# Reading a Mixed Surface: A Minibinder Against a DUF3841 Protein

## The target and the starting design

This target site asks a binder to solve two problems at once. It has greasy patches, where W4, W59, L76 and M114 want nonpolar partners, but these are ringed by charge: R65, R67, R70, R118 and R175 are basic, while E115, E144, D179 and D181 are acidic. A side chain that suits one spot may be wrong a few residues away.

The target is a DUF3841 domain-containing protein from Nocardia, and the sequence shown may be only one domain of it. The binder is an 86-residue minibinder whose four helices, numbered from the N-terminus, all touch the target. Every structure and every outcome here was computed by modelling; nothing was measured in a laboratory.

Target sequence: MRLWTLQAAEVVDAVRDNGIFRAQWQYAIVNWRPAYRAMVAEMERRGIACHGAAPVWCWPGRALRPRATRHTANSLLGLDQWARGVHLIKLDVPAALTMSTSYARWNDYLGVTMELLRNAGRNDGPAFPPDQAPMDWSSTLDNEWDNLQIVIPELRREWIVRSRYYPPDAETAARIAADPDLNPSLAVRTSPLSSAS

Starting design: DEEDLDDLLSIITNPQLWRRFREAFKSMGSSEDYSELIRIMLKFNRRVIYVLMNSDDEELEEKLEELKEEFRSDLREFRRRIRERR

In silico complex, binder last:
Amino acid sequence: MRLWTLQAAEVVDAVRDNGIFRAQWQYAIVNWRPAYRAMVAEMERRGIACHGAAPVWCWPGRALRPRATRHTANSLLGLDQWARGVHLIKLDVPAALTMSTSYARWNDYLGVTMELLRNAGRNDGPAFPPDQAPMDWSSTLDNEWDNLQIVIPELRREWIVRSRYYPPDAETAARIAADPDLNPSLAVRTSPLSSAS
Amino acid sequence: DEEDLDDLLSIITNPQLWRRFREAFKSMGSSEDYSELIRIMLKFNRRVIYVLMNSDDEELEEKLEELKEEFRSDLREFRRRIRERR
């Protein structure tokens, strides 16, 4: 299946150096983790083994053009993931390792699980039971404002068709340099964030 | 207001900035208000992604500005409703 993904330089380094990248739960947004665990549970129910990793987000169709790539990176990735730039990666992934779902229904589900966590006074937890937080994991799209998203259990070097590097633009680089929370000048940062949408 | 809106956009898509706004969200008066704000933010996020993936380069900036203005309007109406409940 032909897919594309936006990844931080650290992810590309891991794939290049080790042949494989698996997303780590410690870098997933804490109050999104119950929804992510439900995603992994559905992938495994379909026979897609995740091996204890969080999902990797991909998108179908034609890879983005340079201008849209910057806006998409700002929407999907944090500024700290821009520190070494981002890579737009075109993939060819075995269809048996892909799960296609509605991005709109995923966002609605994410909102429901965030609310359930807040009402329970928690920021993290296991997946909510389906009767408490229902989700339609089908690839059927809504009529308006919807896209397919595609999740995979890992990124393998042999799936990469091509990769294009995008450095931080001047505005983004200036914001990183000026923000003490985002500027890691005193310490080496080696903890990449999981891909998430 | 525009700086606030840009910061909110960063919260939705940037986990590192989410910590900065956690204190602001602690003062939310009710679970219903929290849920309404989350719905507004997630609606904007999914529509931005739709525009980014489905628009021609010539239309991209115009469509993104339309979505930003809709988001600003939704936030203004949300803040007005909260003030009226008090």

## Helix 3 and its loop-facing neighbours

The first variant was N14D + Y50A, with N14 in the loop after helix 1 and Y50 in helix 3. Bottom line on N14D + Y50A: poorer predicted binding. In the starting design, N14 lay against the target's G78, and Y50 against W145 and D146. D14 lost its contact, while A50 kept only W145. Alanine has no aromatic ring, which probably left W145 a poorer partner, though N14D may have contributed. The starting design remained the best design so far.

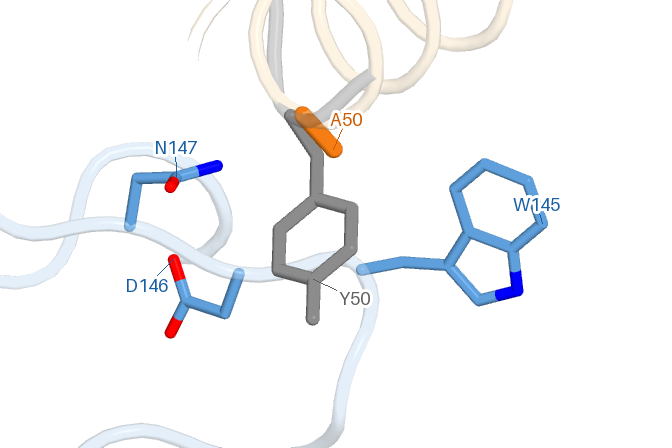
Y50A in close-up, with the old side chain in gray, the new one in orange and target residues W145, D146 and N147 in blue. Dashes in these pictures mark polar contacts in a single prediction; the description keeps to bonds found in a majority of the models.

Next came R20N + R47V, in helices 2 and 3. Computed for R20N + R47V: much weaker binding to the target. R20 had formed a salt bridge with the target's D179, and R47 had rested on W145. The model gave no reliable placement for either new side chain, so their contacts cannot be read. Asparagine carries no charge, so the loss of the pairing with D179 is a likely part of the cause. The change was not carried forward.

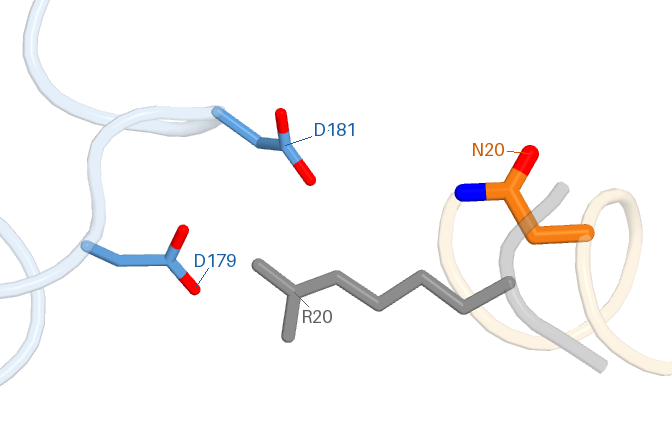
R20N laid onto the earlier design's pose, near target residues D179 and D181.

Y34K + I38A changed two helix 3 positions. After Y34K + I38A, the predicted affinity for the target was lower. Y34 had covered the target's R118 and I38 had sat against M114; neither replacement held a steady contact. The binder also shifted, gaining a D56 salt bridge with R62 but losing S35 and L42 contacts with E115 and N107. Lysine and R118 are both positive, so repulsion may have helped push the binder away, but I38A also removed nonpolar surface. The starting design still led.

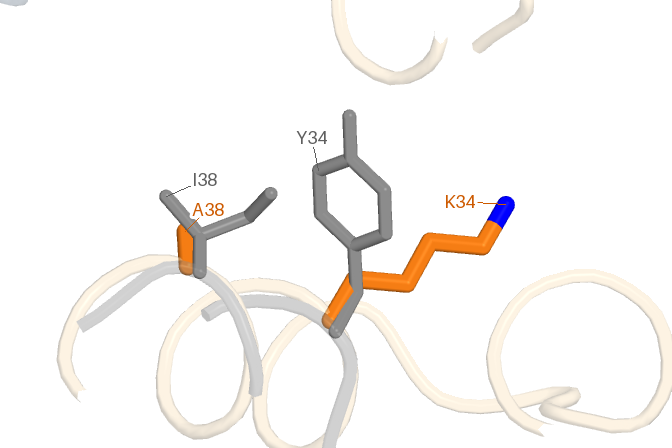
Y34K and I38A, with the old binder laid onto the new pose; no target residue is close enough to be drawn.

S31G + N54Y also fell in helix 3. Bottom line on S31G + N54Y: much poorer predicted binding. S31 had hydrogen-bonded to the target's N119, and N54 to N147. Neither new residue was placed with confidence. Tyrosine is far bulkier than asparagine and may not have fitted beside N147, but nothing here separates its effect from that of the glycine. Both changes were dropped.

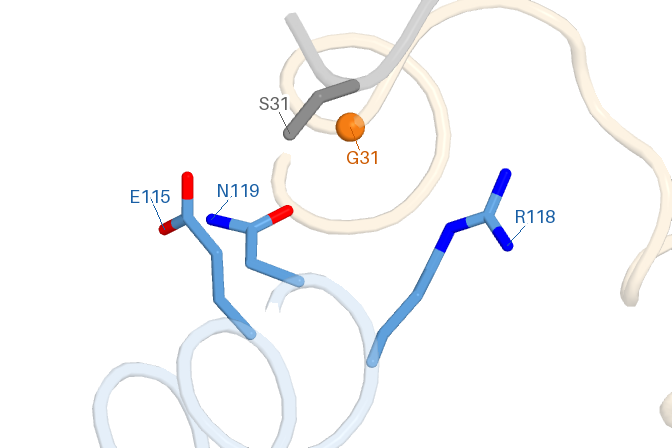
S31G in close-up, with target residues E115, R118 and N119.

## Helix 4 and the R67–H71 patch

L52F + E61Y paired a change in helix 3 with one in helix 4. Computed for L52F + E61Y: much weaker binding to the target. F52 stayed against H71 and T72, just as L52 had. E61 had made a salt bridge with the target's R67 and a hydrogen bond to H71; Y61 still touched R67 but made neither polar contact. Losing the negative charge opposite R67 is the likelier culprit, though the binder also shifted and F52 is not cleared. The best design so far did not change.

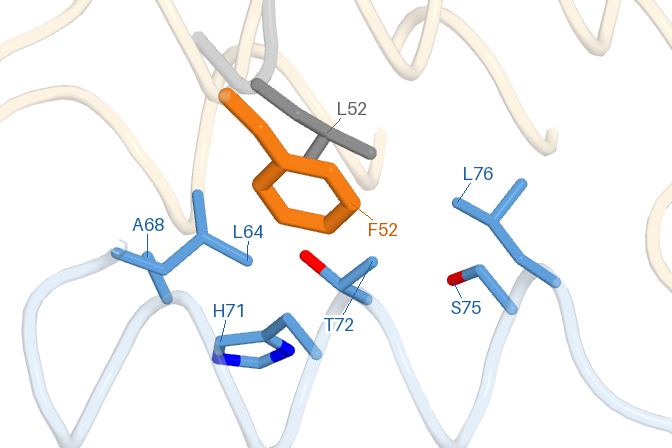
L52F in close-up, with target residues L64, A68, H71, T72, S75 and L76.

R47E + L60A returned to R47 in helix 3 and added L60 in helix 4. After R47E + L60A, the predicted affinity for the target was far lower. R47 had lain against W145 and L60 against A68, and neither replacement had a dependable pose. Alanine offers A68 less nonpolar surface than leucine, a plausible loss. R47 had now been replaced by both a nonpolar and an acidic residue with large predicted losses, but each time with a partner change. The starting design stayed in place.

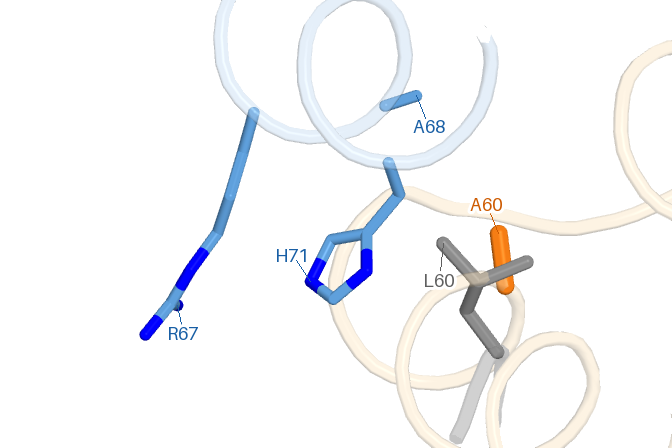
L60A in close-up, with target residues R67, A68 and H71.

T13G + E61D joined the end of helix 1 to helix 4. Bottom line on T13G + E61D: predicted binding about unaffected. T13's side chain had hydrogen-bonded to the backbone of the target's N74 and touched S75; G13, without a side chain, made only a faint contact with N74. D61 kept the salt bridge with R67 but not the hydrogen bond to H71. Aspartate preserves the negative charge that tyrosine lacked, which may be why this change at 61 was tolerated. With no gain, the variant was not adopted.

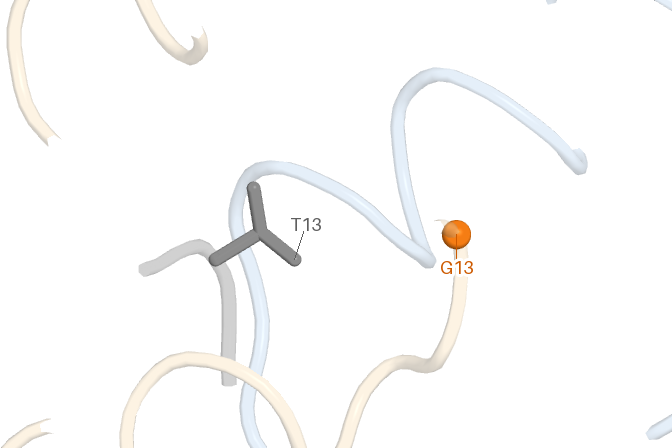
T13G, with the old binder laid onto the new pose; no target residue is close enough to be drawn.

## The helix 1–helix 2 turn and the middle of helix 3

Q16R + L42M changed the start of helix 2 and the middle of helix 3. Computed for Q16R + L42M: tighter binding to the target. Q16 had bonded to the target's D80; R16 instead reached the backbone of D181. L42 had touched only N107, whereas M42 covered N107, L110 and G111, and its own backbone hydrogen-bonded to N107. Methionine is nonpolar and flexible, which probably suited this groove, but R16 may deserve part of the credit. The gain came despite the loss of S31's bond to N119. Both changes were carried forward.

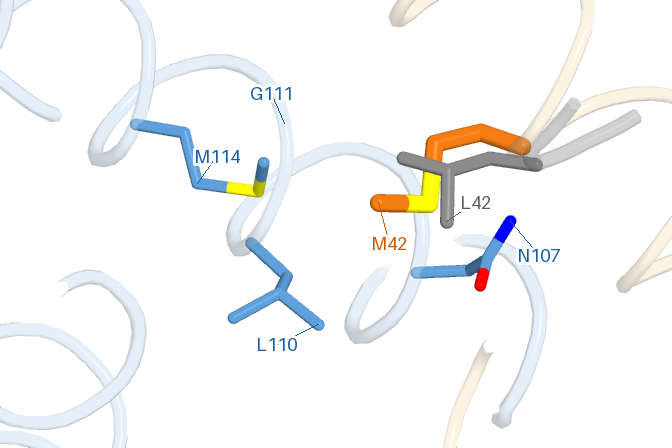
L42M in close-up, with target residues N107, L110, G111 and M114.

T13K + N45R built on that design, at the end of helix 1 and in helix 3. After T13K + N45R, the predicted affinity for the target was higher. T13 had by now been resting on L76. K13 lay along I29, W32 and L76 and hydrogen-bonded to the backbone of L76. R45 kept N45's bonds to Y103 and N107 and added one to the backbone of S75. Long side chains that are part greasy, part polar seem to suit this mixed surface. The binder also shifted, bringing L5 onto H71 and D6 into hydrogen bonds with H71 and N74. This became the best design so far.

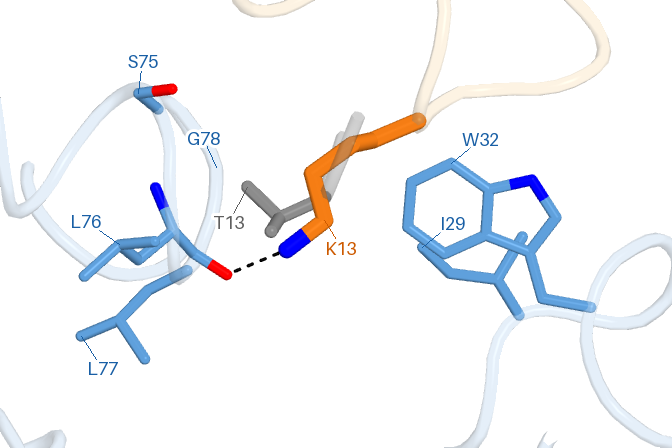
T13K in close-up, with target residues I29, W32, S75, L76, L77 and G78.

R46T + Y50H both lay in helix 3. Bottom line on R46T + Y50H: improved predicted binding. R46 had touched A104 and formed a salt bridge with D108; T46 kept A104 and exchanged the salt bridge for a hydrogen bond to N107. Y50 had leaned on E144, W145 and D146 and bonded to the backbone of E144. H50 kept W145 and that bond, and added bonds to the backbone of D146 and to N147. Histidine is both aromatic and polar, so it could plausibly serve W145 and the loop together, as alanine could not. The two changes were not tested apart, and both were kept.

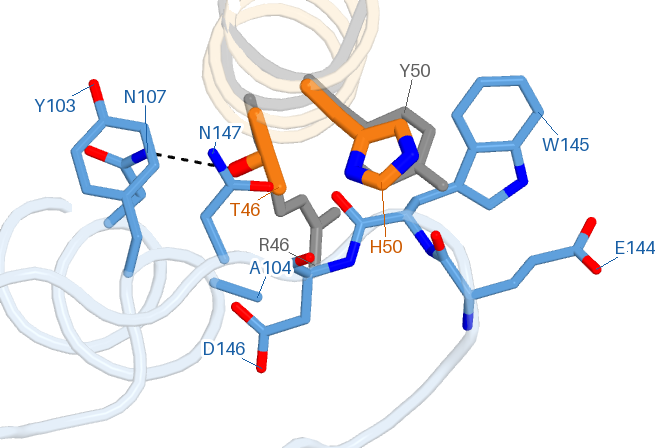
R46T and Y50H in close-up, with target residues Y103, A104, N107, E144, W145, D146 and N147.

## The N-terminal end and the core of helix 3

I49M + E77G changed helix 3 and the far part of helix 4. Computed for I49M + E77G: weaker binding to the target. I49 had sat against L76 and Y103; M49 gave up L76 and reached W4 and W59. Position 77 made no steady contact before or after. The binder shifted, and helix 1 suffered: L5 came off H71, and D6 lost its salt bridge with R70 and its bond to H71. Losing that opposite-charge pair may explain the result better than anything at position 49 itself. The previous design held.

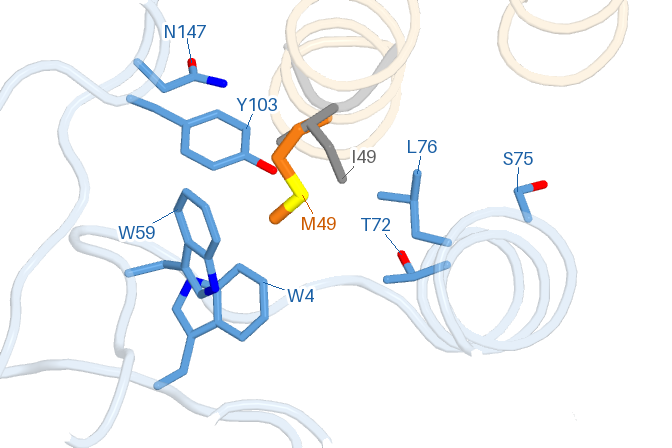
I49M in close-up, with target residues W4, W59, T72, S75, L76, Y103 and N147.

D7F + S35G touched helices 1 and 3. After D7F + S35G, the predicted affinity for the target was about the same. D7 had made a salt bridge with the target's R175; F7 lay against R175 instead. S35 had hydrogen-bonded to E115, which G35 scarcely met. R39 gained a salt bridge with E115, and this new charge pairing may have offset part of the loss. The variant was not carried forward.

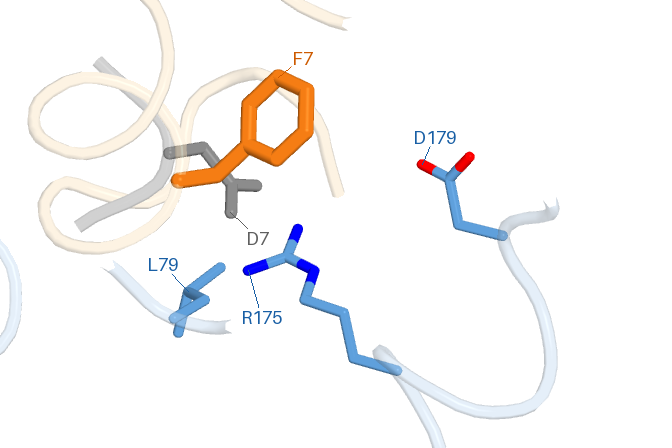
D7F in close-up, with target residues L79, R175 and D179.

D7F + V48K set the same helix 1 change beside a different one in helix 3. Bottom line on D7F + V48K: poorer predicted binding. This time F7 made only slight contact with R175. K48 gained a hydrogen bond to S75, where V48 had touched nothing. Yet L5 again left H71, and D6 again lost R70 and H71. The lost charge pairs probably outweighed the new bond. The best design so far was unchanged.

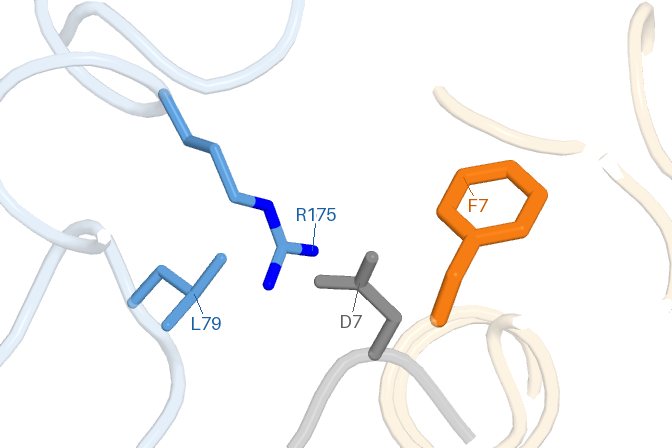
D7F in close-up, with target residues L79 and R175.

D4F + D7F placed two phenylalanines near the N-terminus. Computed for D4F + D7F: much weaker binding to the target. D4 had made no steady contact and F4 made none either, while F7 lost R175 altogether. The L5 and D6 contacts vanished too. Removing two negative charges near a basic part of the target is a reasonable explanation, though the contacts alone do not account for the size of the drop. Neither change was kept.

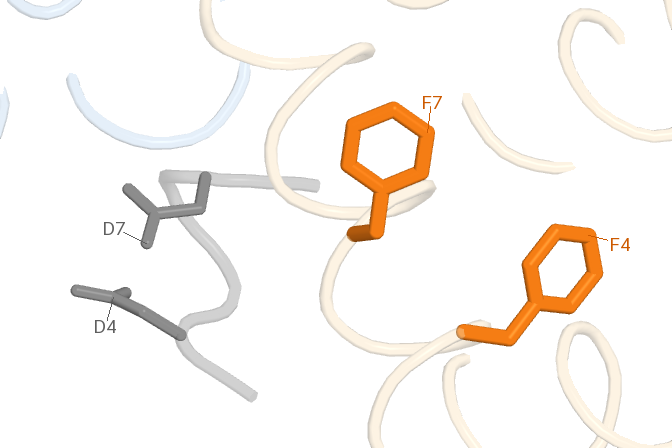
D4F and D7F, with the old binder laid onto the new pose; no target residue is close enough to be drawn.

E2N + V51I combined the N-terminal tail with helix 3. After E2N + V51I, the predicted affinity for the target was lower. Position 2 touched nothing in either design. V51 had only grazed W145, and the larger I51 rested on it fully. Even so, the binder shifted, and L5 and D6 lost the same contacts with H71 and R70. The added bulk may have prompted the shift, but the contacts do not settle it. The design carrying R46T + Y50H stayed ahead.

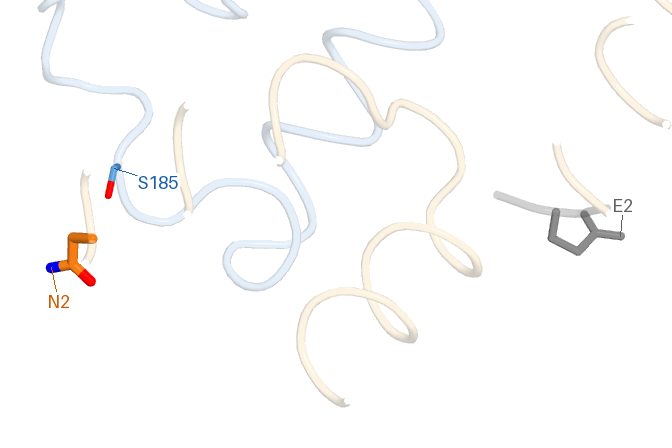
E2N, with the old binder laid onto the new pose and target residue S185 drawn.

## The final design

The overall best was therefore the starting design plus Q16R, L42M, T13K, N45R, R46T and Y50H, with predicted binding far better than at the start.

Final design: DEEDLDDLLSIIKNPRLWRRFREAFKSMGSSEDYSELIRIMMKFRTRVIHVLMNSDDEELEEKLEELKEEFRSDLREFRRRIRERR

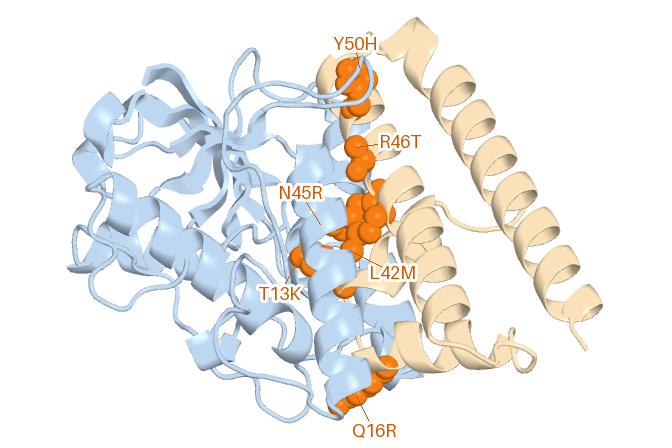
The whole final complex, with the target in pale blue, the binder in pale orange and the side chains that differ from the start as orange spheres.

## What this target wants from a binder

The predictions favor matching each patch in kind. On helix 1, they favor acidic residues at 6 and 7, facing R70 and R175. Every variant that lost D6's salt bridge with R70 was predicted weaker, although other things changed too. D7F was tolerated once, beside S35G, so D7 looks helpful rather than essential.

Around the turn into helix 2, long basic side chains fit best: K13 along I29, W32 and L76, R16 at D181, and R20 paired with D179 and D181. Glycine at 13 was no better than threonine.

Helix 3 carries most of the interface. Its nonpolar positions, I38, M42, I49 and M53, cover M114, L110, L76, W4 and W59. R45 and T46 supply polar contacts around N107, and H50 meets W145 and its loop with an aromatic, polar ring. R47 is best left alone, with the caveat that it was never changed by itself.

On helix 4, L60 suits A68, and D57 lies by R65 and R67. An acid at 61 looked safer than tyrosine, though E61 makes no listed contact in the final model.

What to avoid, on these predictions, is positive charge beside R118, lost charge opposite the target's arginines and acids, and new contacts bought by shifting helix 1 off H71 and R70. Most changes were tried in pairs, so these are leads to test one at a time.